# Nanobody design against a Bacillota HTH HARE-type domain

The nanobody covered a surface where helices and neighbouring loops meet the N-terminus of its target, an HTH HARE-type domain-containing protein from Bacillota. All structures and binding effects described here were computed, and none was measured.

Target sequence: MITQCEAIIEAFKELGGVQTHQEIANWVNKKYGPKWKDFSTPLADMVPVAKGGNKSSTVPDYFRVLERVERGKYRLLNDDI

Starting nanobody (VHH): EVQLVESGGGVVQPGRSLRLSCAASGFTISNFFMHWVRQAPGKGLEWIGWILSMSLTNYNPSLKSLVTISRDDSTNTLYLQMNSLRAEDTAIYYCARADGDNPNGELAYWGKGTLVTVSS

The predicted pose of the binder on its target:
């Protein structure tokens, strides 16, 4: 069974560009059903700590693949994703 | 049941290349992020990279120029290509997968590992 972090990464890949948590949630819910309620916290936690991500989050470093473009807006990092 | 079996390890000379395999059974690898992880003697686990598709991969930045992860969906097999091997690449190499019931995608299913020894 896919995890929320994995579903989020898939959504960013399919949608491309800059996305809000609501746009990501809409795509994920359409594909996988309404399994998860909160998408804003996971997006913030999926930013590398060196780039301002939450150090105390349990999101593994290998899923910290987003960058914040502005408040509430994220995209995949450009390091070969 | 979910099983992962690594192979292709052995003794290789520095500067050579090696390709490791991970045969998966009990699930279809193309439906999951598949990971490679290694553990050098006396050290902790070091994450190498993950793949969901040939166009969606991520690598440990310190290893990125040395490794390539790929897979063959027709044989349900994951691969790790390693180039320009050094003595510090001596390690047990594991393939792994998360369990969707675990929060945040922590790895839950592991193979037994395959030993790579880089020695002259």
């Amino acid at each position: 069974m896919i995890t929320q972090c994995e579903a989020i990464i898939e959504a960013f890949k399919e949608l491309g560009g800059v996305q809000t948590h609501q746009e990501i949630a809409n795509w994920v819910n359409k594909k996988y059903g309404p399994k998860w309620k909160d998408f804003s916290t996971p997006l913030a936690d999926m930013v590398p700590v060196a780039k301002g991500g939450n150090k105390s989050s349990t999101v593994p470093d290998y899923f910290r693949v987003l960058e914040r473009v502005e408040r509430g807006k994220y995209r995949l990092l450009n390091d070969d994703i | 049941e979910v099983q992962l079996v690594e192979s292709g390890g052995g003794v290789v000379q520095p500067g050579r290349s090696l390709r490791l395999s991970c045969a998966a059974s009990g699930f279809t690898i193309s439906n999951f992020f598949m990971h490679w992880v290694r553990q050098a003697p006396g050290k902790g686990l070091e994450w190498i990279g993950w793949i969901l598709s040939m166009s969606l991969t991520n690598y440990n930045p310190s290893l990125k120029s040395l490794v390539t992860i790929s897979r063959d969906d027709s044989t349900n097999t994951l691969y790790l290509q390693m180039n320009s091997l050094r003595a510090e690449d001596t390690a047990i190499y594991y393939c792994a997968r998360a369990d969707g019931d675990n929060p945040n995608g922590e790895l839950a299913y592991w193979g037994k590992g395959t030993l790579v020894t880089v020695s002259s």

Numbering runs sequentially along each chain and follows no antibody scheme. In the starting model, binder F33, H35, W47, W50 and L107 gathered around a hydrophobic patch formed by target I9, Y62 and F63. CDR2 extended to target E10 and K13, while CDR3 reached target M1, T58 and V59. Each trial was made on, and compared with, the incumbent, meaning the best design up to that point.

Trial 1. L107A, in CDR3, was predicted to diminish binding sharply. The leucine had rested against target Y62, and with alanine the model could not place the binder reliably. Losing most of the side chain probably removed hydrophobic cover from that ring. The starting design remained the incumbent.

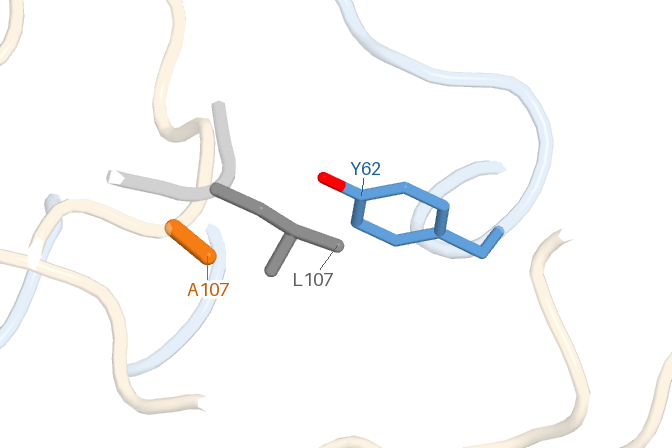
L107A beside target Y62, with the old side chain in gray, the new one in orange and the target residue in blue. These views use one predicted model apiece and draw its polar contacts as dashes; the discussion ignores those that don't recur across predictions.

Trial 2. W50R, in CDR2, greatly diminished predicted binding and was dropped. The tryptophan had lain across target I9, Y62 and F63 and hydrogen-bonded to the Y62 backbone, whereas arginine gave no dependable model of the complex. Arginine can also donate hydrogen bonds, but a flexible, charged chain was probably a poor substitute for a broad ring on this hydrophobic patch.

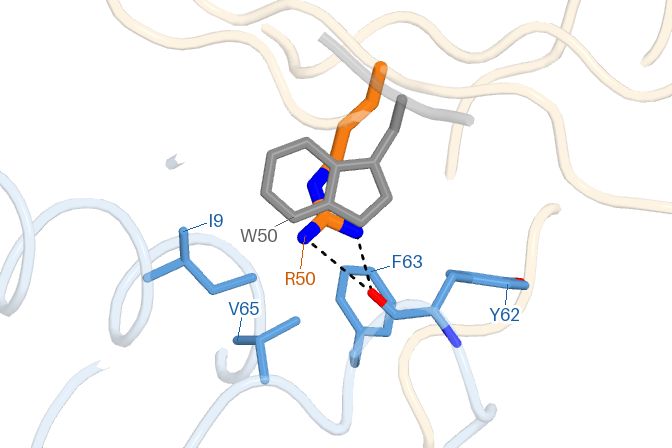
W50R with target I9, Y62, F63 and V65.

Trial 3. The CDR3 edit N104H was predicted to boost binding, and this design became the incumbent. Like the asparagine before it, histidine hydrogen-bonded to target T58 and lay against T58 and V59. Both side chains offer polar groups suited to a threonine, and the unchanged contacts did not explain the gain.

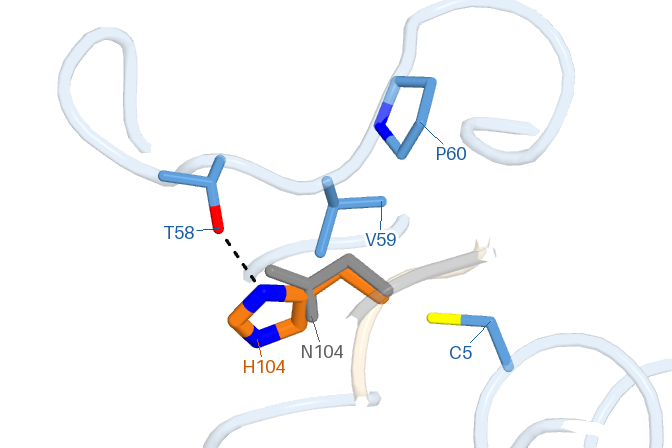
N104H with target C5, T58, V59 and P60.

Trial 4. With N58F in CDR2, predicted binding diminished steeply, so the asparagine stayed. It had only grazed target Y62, V65 and I81, while phenylalanine settled against V65 and I81. The added hydrophobic contact may have been outweighed by the cost of fitting in a ring or giving up a polar amide.

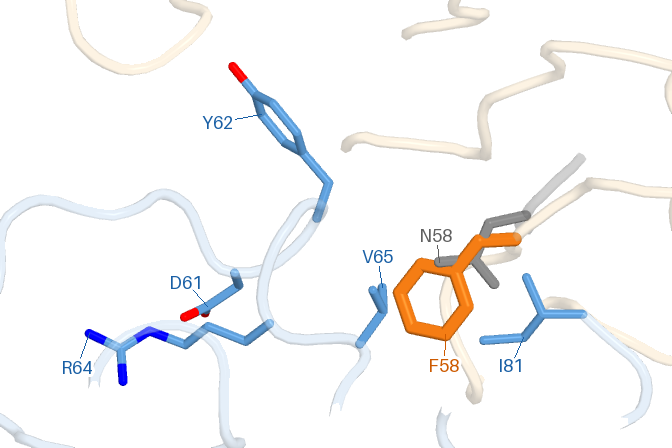
N58F with target D61, Y62, R64, V65 and I81.

Trial 5. D99Y, in CDR3, was predicted to diminish binding severely and was rejected. The aspartate had made only glancing contact with target M1 and T3, yet tyrosine left the binding arrangement uncertain. Such slight contacts could not account for the loss, which suggested a role for the aspartate within the binder.

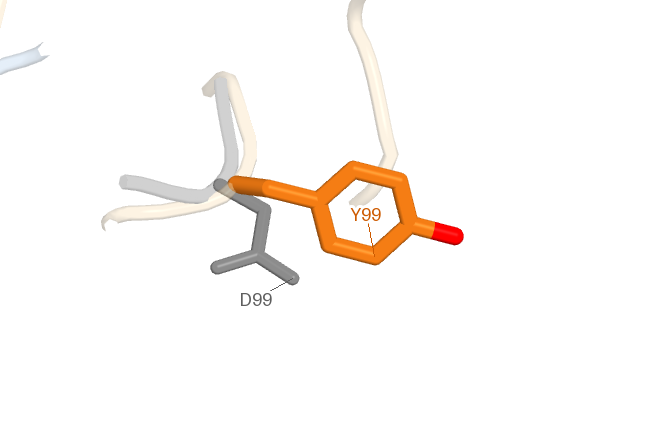
D99Y, with no target residue near enough to be drawn.

Trial 6. P103G, also in CDR3, boosted predicted binding and joined N104H in the incumbent. Proline had skimmed target T3, Q4 and C5, and glycine kept no consistent contact with the target. The benefit may have come from the backbone, since glycine permits loop conformations that the proline ring forbids.

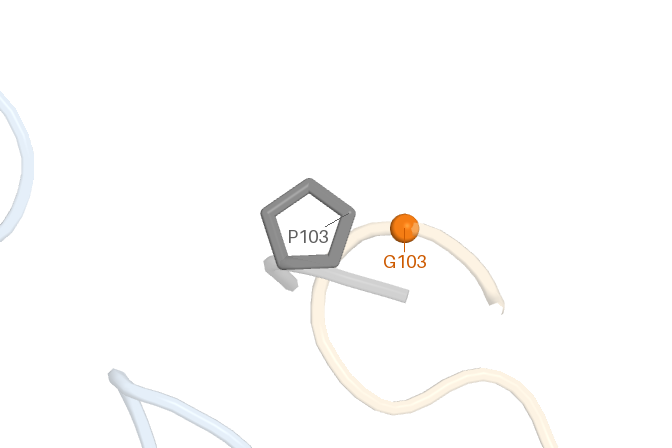
P103G, with no target residue within drawing distance.

Trial 7. The reversion H104N left predicted binding essentially unchanged, and histidine was retained. In this incumbent, histidine touched and hydrogen-bonded to target T58; asparagine did both and also reached V59. The earlier advantage of histidine was therefore not seen with binder G103 present, perhaps because it depended on the shape of the loop.

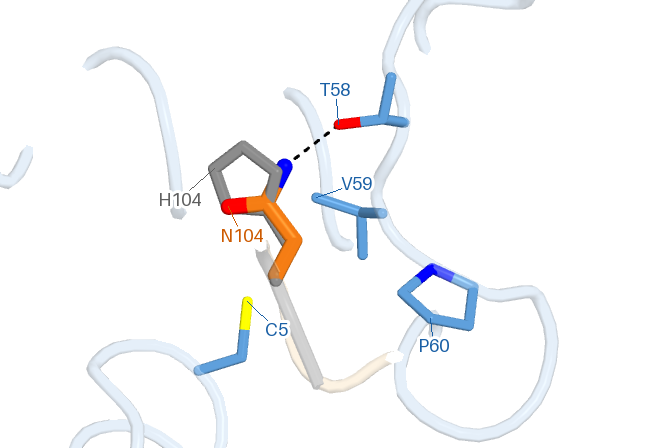
H104N with target C5, T58, V59 and P60.

Trial 8. F33I, in CDR1, was predicted to boost binding greatly and was carried forward with P103G/N104H. Isoleucine preserved the phenylalanine's contacts with target E6, I9 and F63, and its backbone gained a hydrogen bond to E6. Elsewhere, binder F32 reached target I2, binder L52 met target K13, and binder N58 hydrogen-bonded to the backbone of target Y62. In exchange, binder S55 lost its backbone hydrogen bond to target K13, binder L56 left target I9, and the salt bridge from binder K64 to target D80 disappeared. The smaller hydrophobic side chain apparently let the binder settle into a better overall fit.

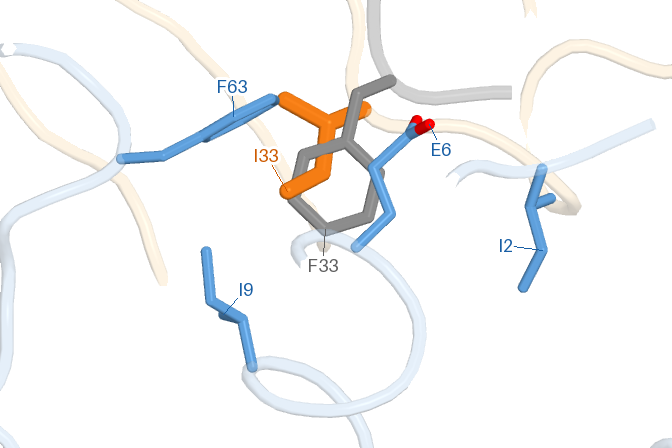
F33I with target I2, E6, I9 and F63.

Trial 9. W50I diminished predicted binding by a wide margin and was discarded. Tryptophan had covered target I9, Y62 and F63 and bonded to the Y62 backbone, but no trustworthy complex emerged with isoleucine. Taken with the arginine result, this suggested that neither hydrophobicity nor a hydrogen-bond donor sufficed alone. The indole ring supplied both in one large, flat group.

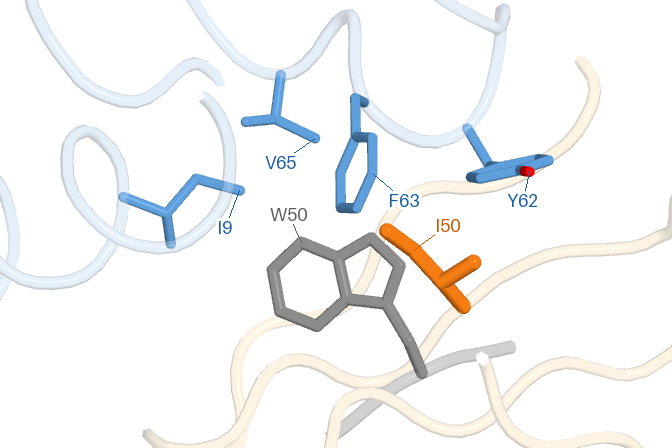
W50I with target I9, Y62, F63 and V65.

Trial 10. The CDR2 edit S53Q was predicted to diminish binding strongly, leaving the incumbent in place. Serine had hardly reached target K13, whereas glutamine leaned on it and hydrogen-bonded to target E14. Binder L52, however, lost its own contact with K13. The longer side chain may have disturbed packing that was worth more than the new bond.

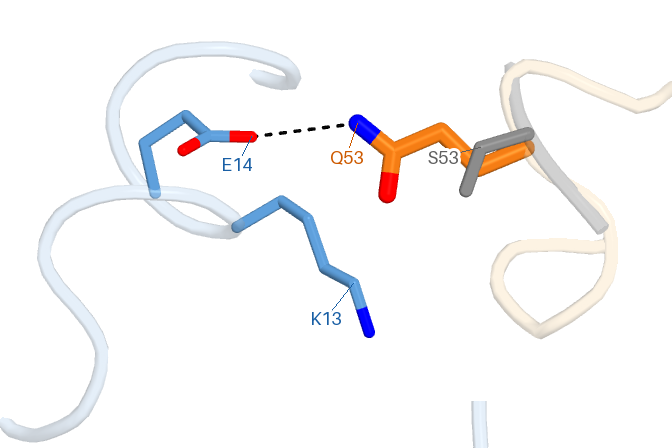
S53Q with target K13 and E14.

Trial 11. With D99W, predicted binding was greatly diminished, and the edit was not kept. Tryptophan brushed target M1 and T3 just as the aspartate had, and binder K64 regained contact and a salt bridge with target D80. These contacts did not explain the loss.

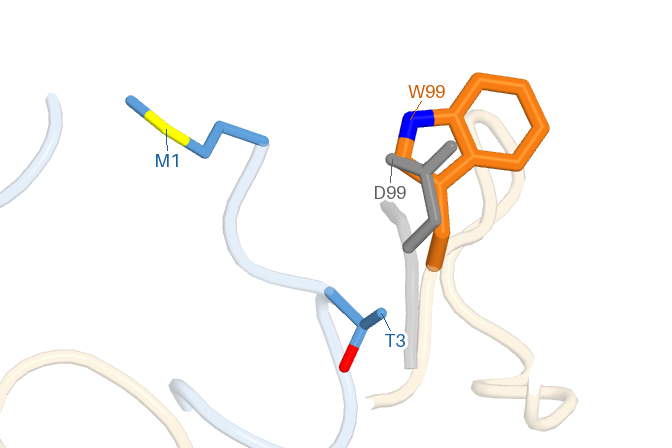
D99W with target M1 and T3.

Trial 12. L56I, in CDR2, was predicted to diminish binding substantially and was set aside. Leucine had lain against target K13 and L76. Isoleucine kept K13 but exchanged L76 for I81, and binder L52 again parted from K13. Since the two side chains are isomers, branching closer to the backbone probably upset the local fit.

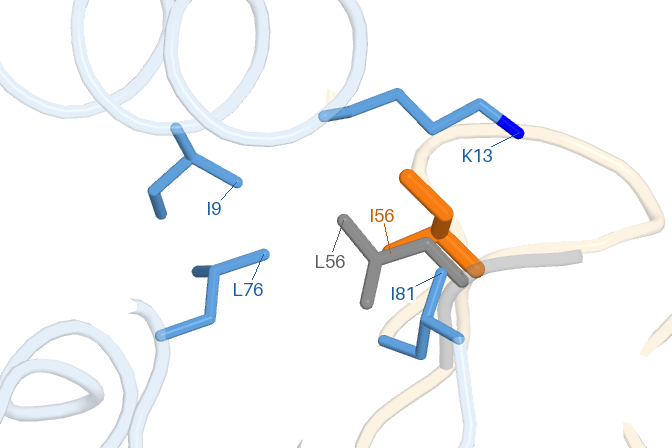
L56I with target I9, K13, L76 and I81.

Trial 13. D101S, in CDR3, made little difference to predicted binding, so the incumbent stood. The aspartate had lightly touched target M1, and serine had no lasting target contact, while binder K64 came against target D80. This aspartate's charge seemed dispensable.

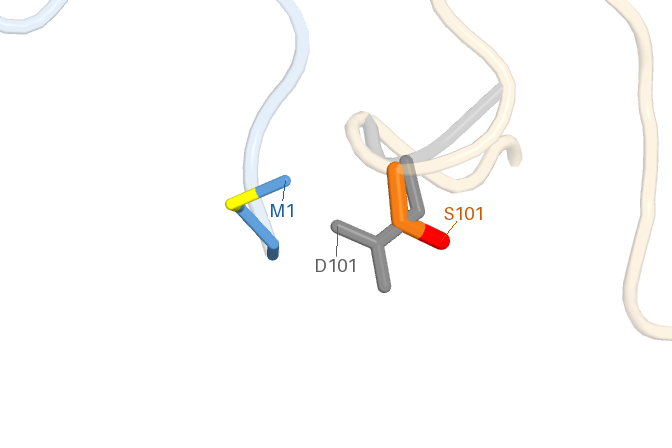
D101S with target M1.

Trial 14. D99T was predicted to diminish binding heavily and was dropped. The aspartate had only skirted target M1 and T3, but with threonine the binder could not be positioned with confidence. Because a small polar residue had now failed alongside two aromatics, bulk alone was an unlikely cause. The carboxylate may have helped hold CDR3 in shape, although the target contacts could not establish that.

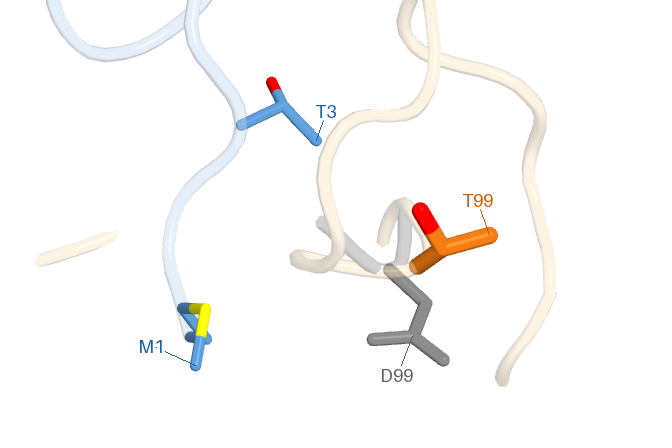
D99T with target M1 and T3.

Trial 15. I33V sharply diminished predicted binding, and isoleucine remained. Valine kept the backbone hydrogen bond to target E6 and the contacts with E6 and F63, but no longer reached I9. The salt bridge from binder K64 to target D80 returned without making up the loss. Across the three residues tried, the site appeared sensitive to size, with phenylalanine too bulky for the best fit and valine too short.

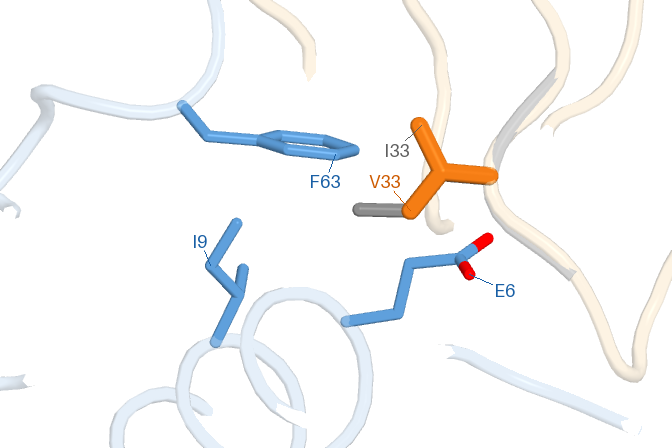
I33V with target E6, I9 and F63.

Trial 16. H104F was predicted to leave binding about where it was, and it was not adopted. Phenylalanine still rested on target T58 but lacked the histidine's hydrogen bond. Contact with T58, shared by all three residues tried here, may have mattered more than the bond itself.

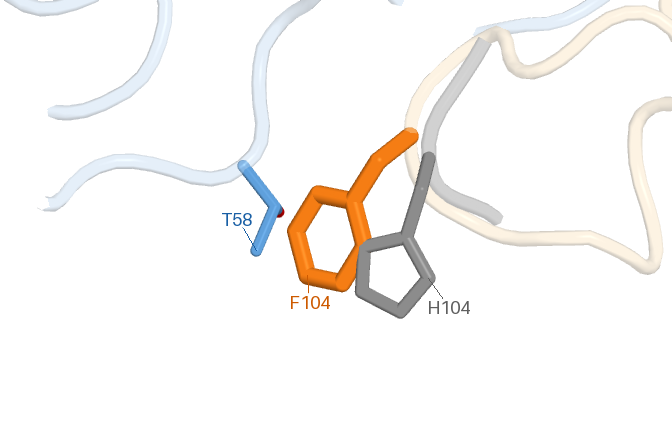
H104F with target T58.

The best design overall was the incumbent from trial 8, carrying F33I/P103G/N104H. It was predicted to bind far better than the starting nanobody, and its interface was modelled with confidence.

Final nanobody: EVQLVESGGGVVQPGRSLRLSCAASGFTISNFIMHWVRQAPGKGLEWIGWILSMSLTNYNPSLKSLVTISRDDSTNTLYLQMNSLRAEDTAIYYCARADGDNGHGELAYWGKGTLVTVSS

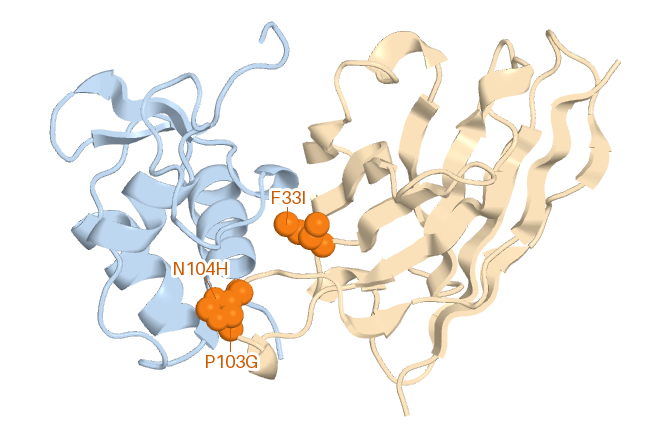
The whole final complex, with the target in pale blue, the binder in pale orange and the F33I/P103G/N104H side chains as orange spheres.

Taken together, the predictions favored a binder that closely covered target I9, Y62 and F63. That meant tryptophan at binder position 50, leucine at 107 and, for the largest gain, isoleucine at 33. Binder H35 and W47 touched the same patch but were never varied. Around this core, the models preferred the binder's polar N58 beside target Y62, and its L56 and small S53 beside target K13, where they left the contact from binder L52 intact. In CDR3 they favored aspartate at 99 and glycine over proline at 103, while position 101 tolerated serine and position 104 accepted histidine, asparagine or phenylalanine next to G103.

The predictions argued against shortening or reshaping the binder's well-fitted hydrophobic side chains, putting a charge at 50, or replacing D99 because it seemed to touch little. They also discouraged enlarging binder positions 53 and 58, where extra target contacts came with much weaker predicted binding.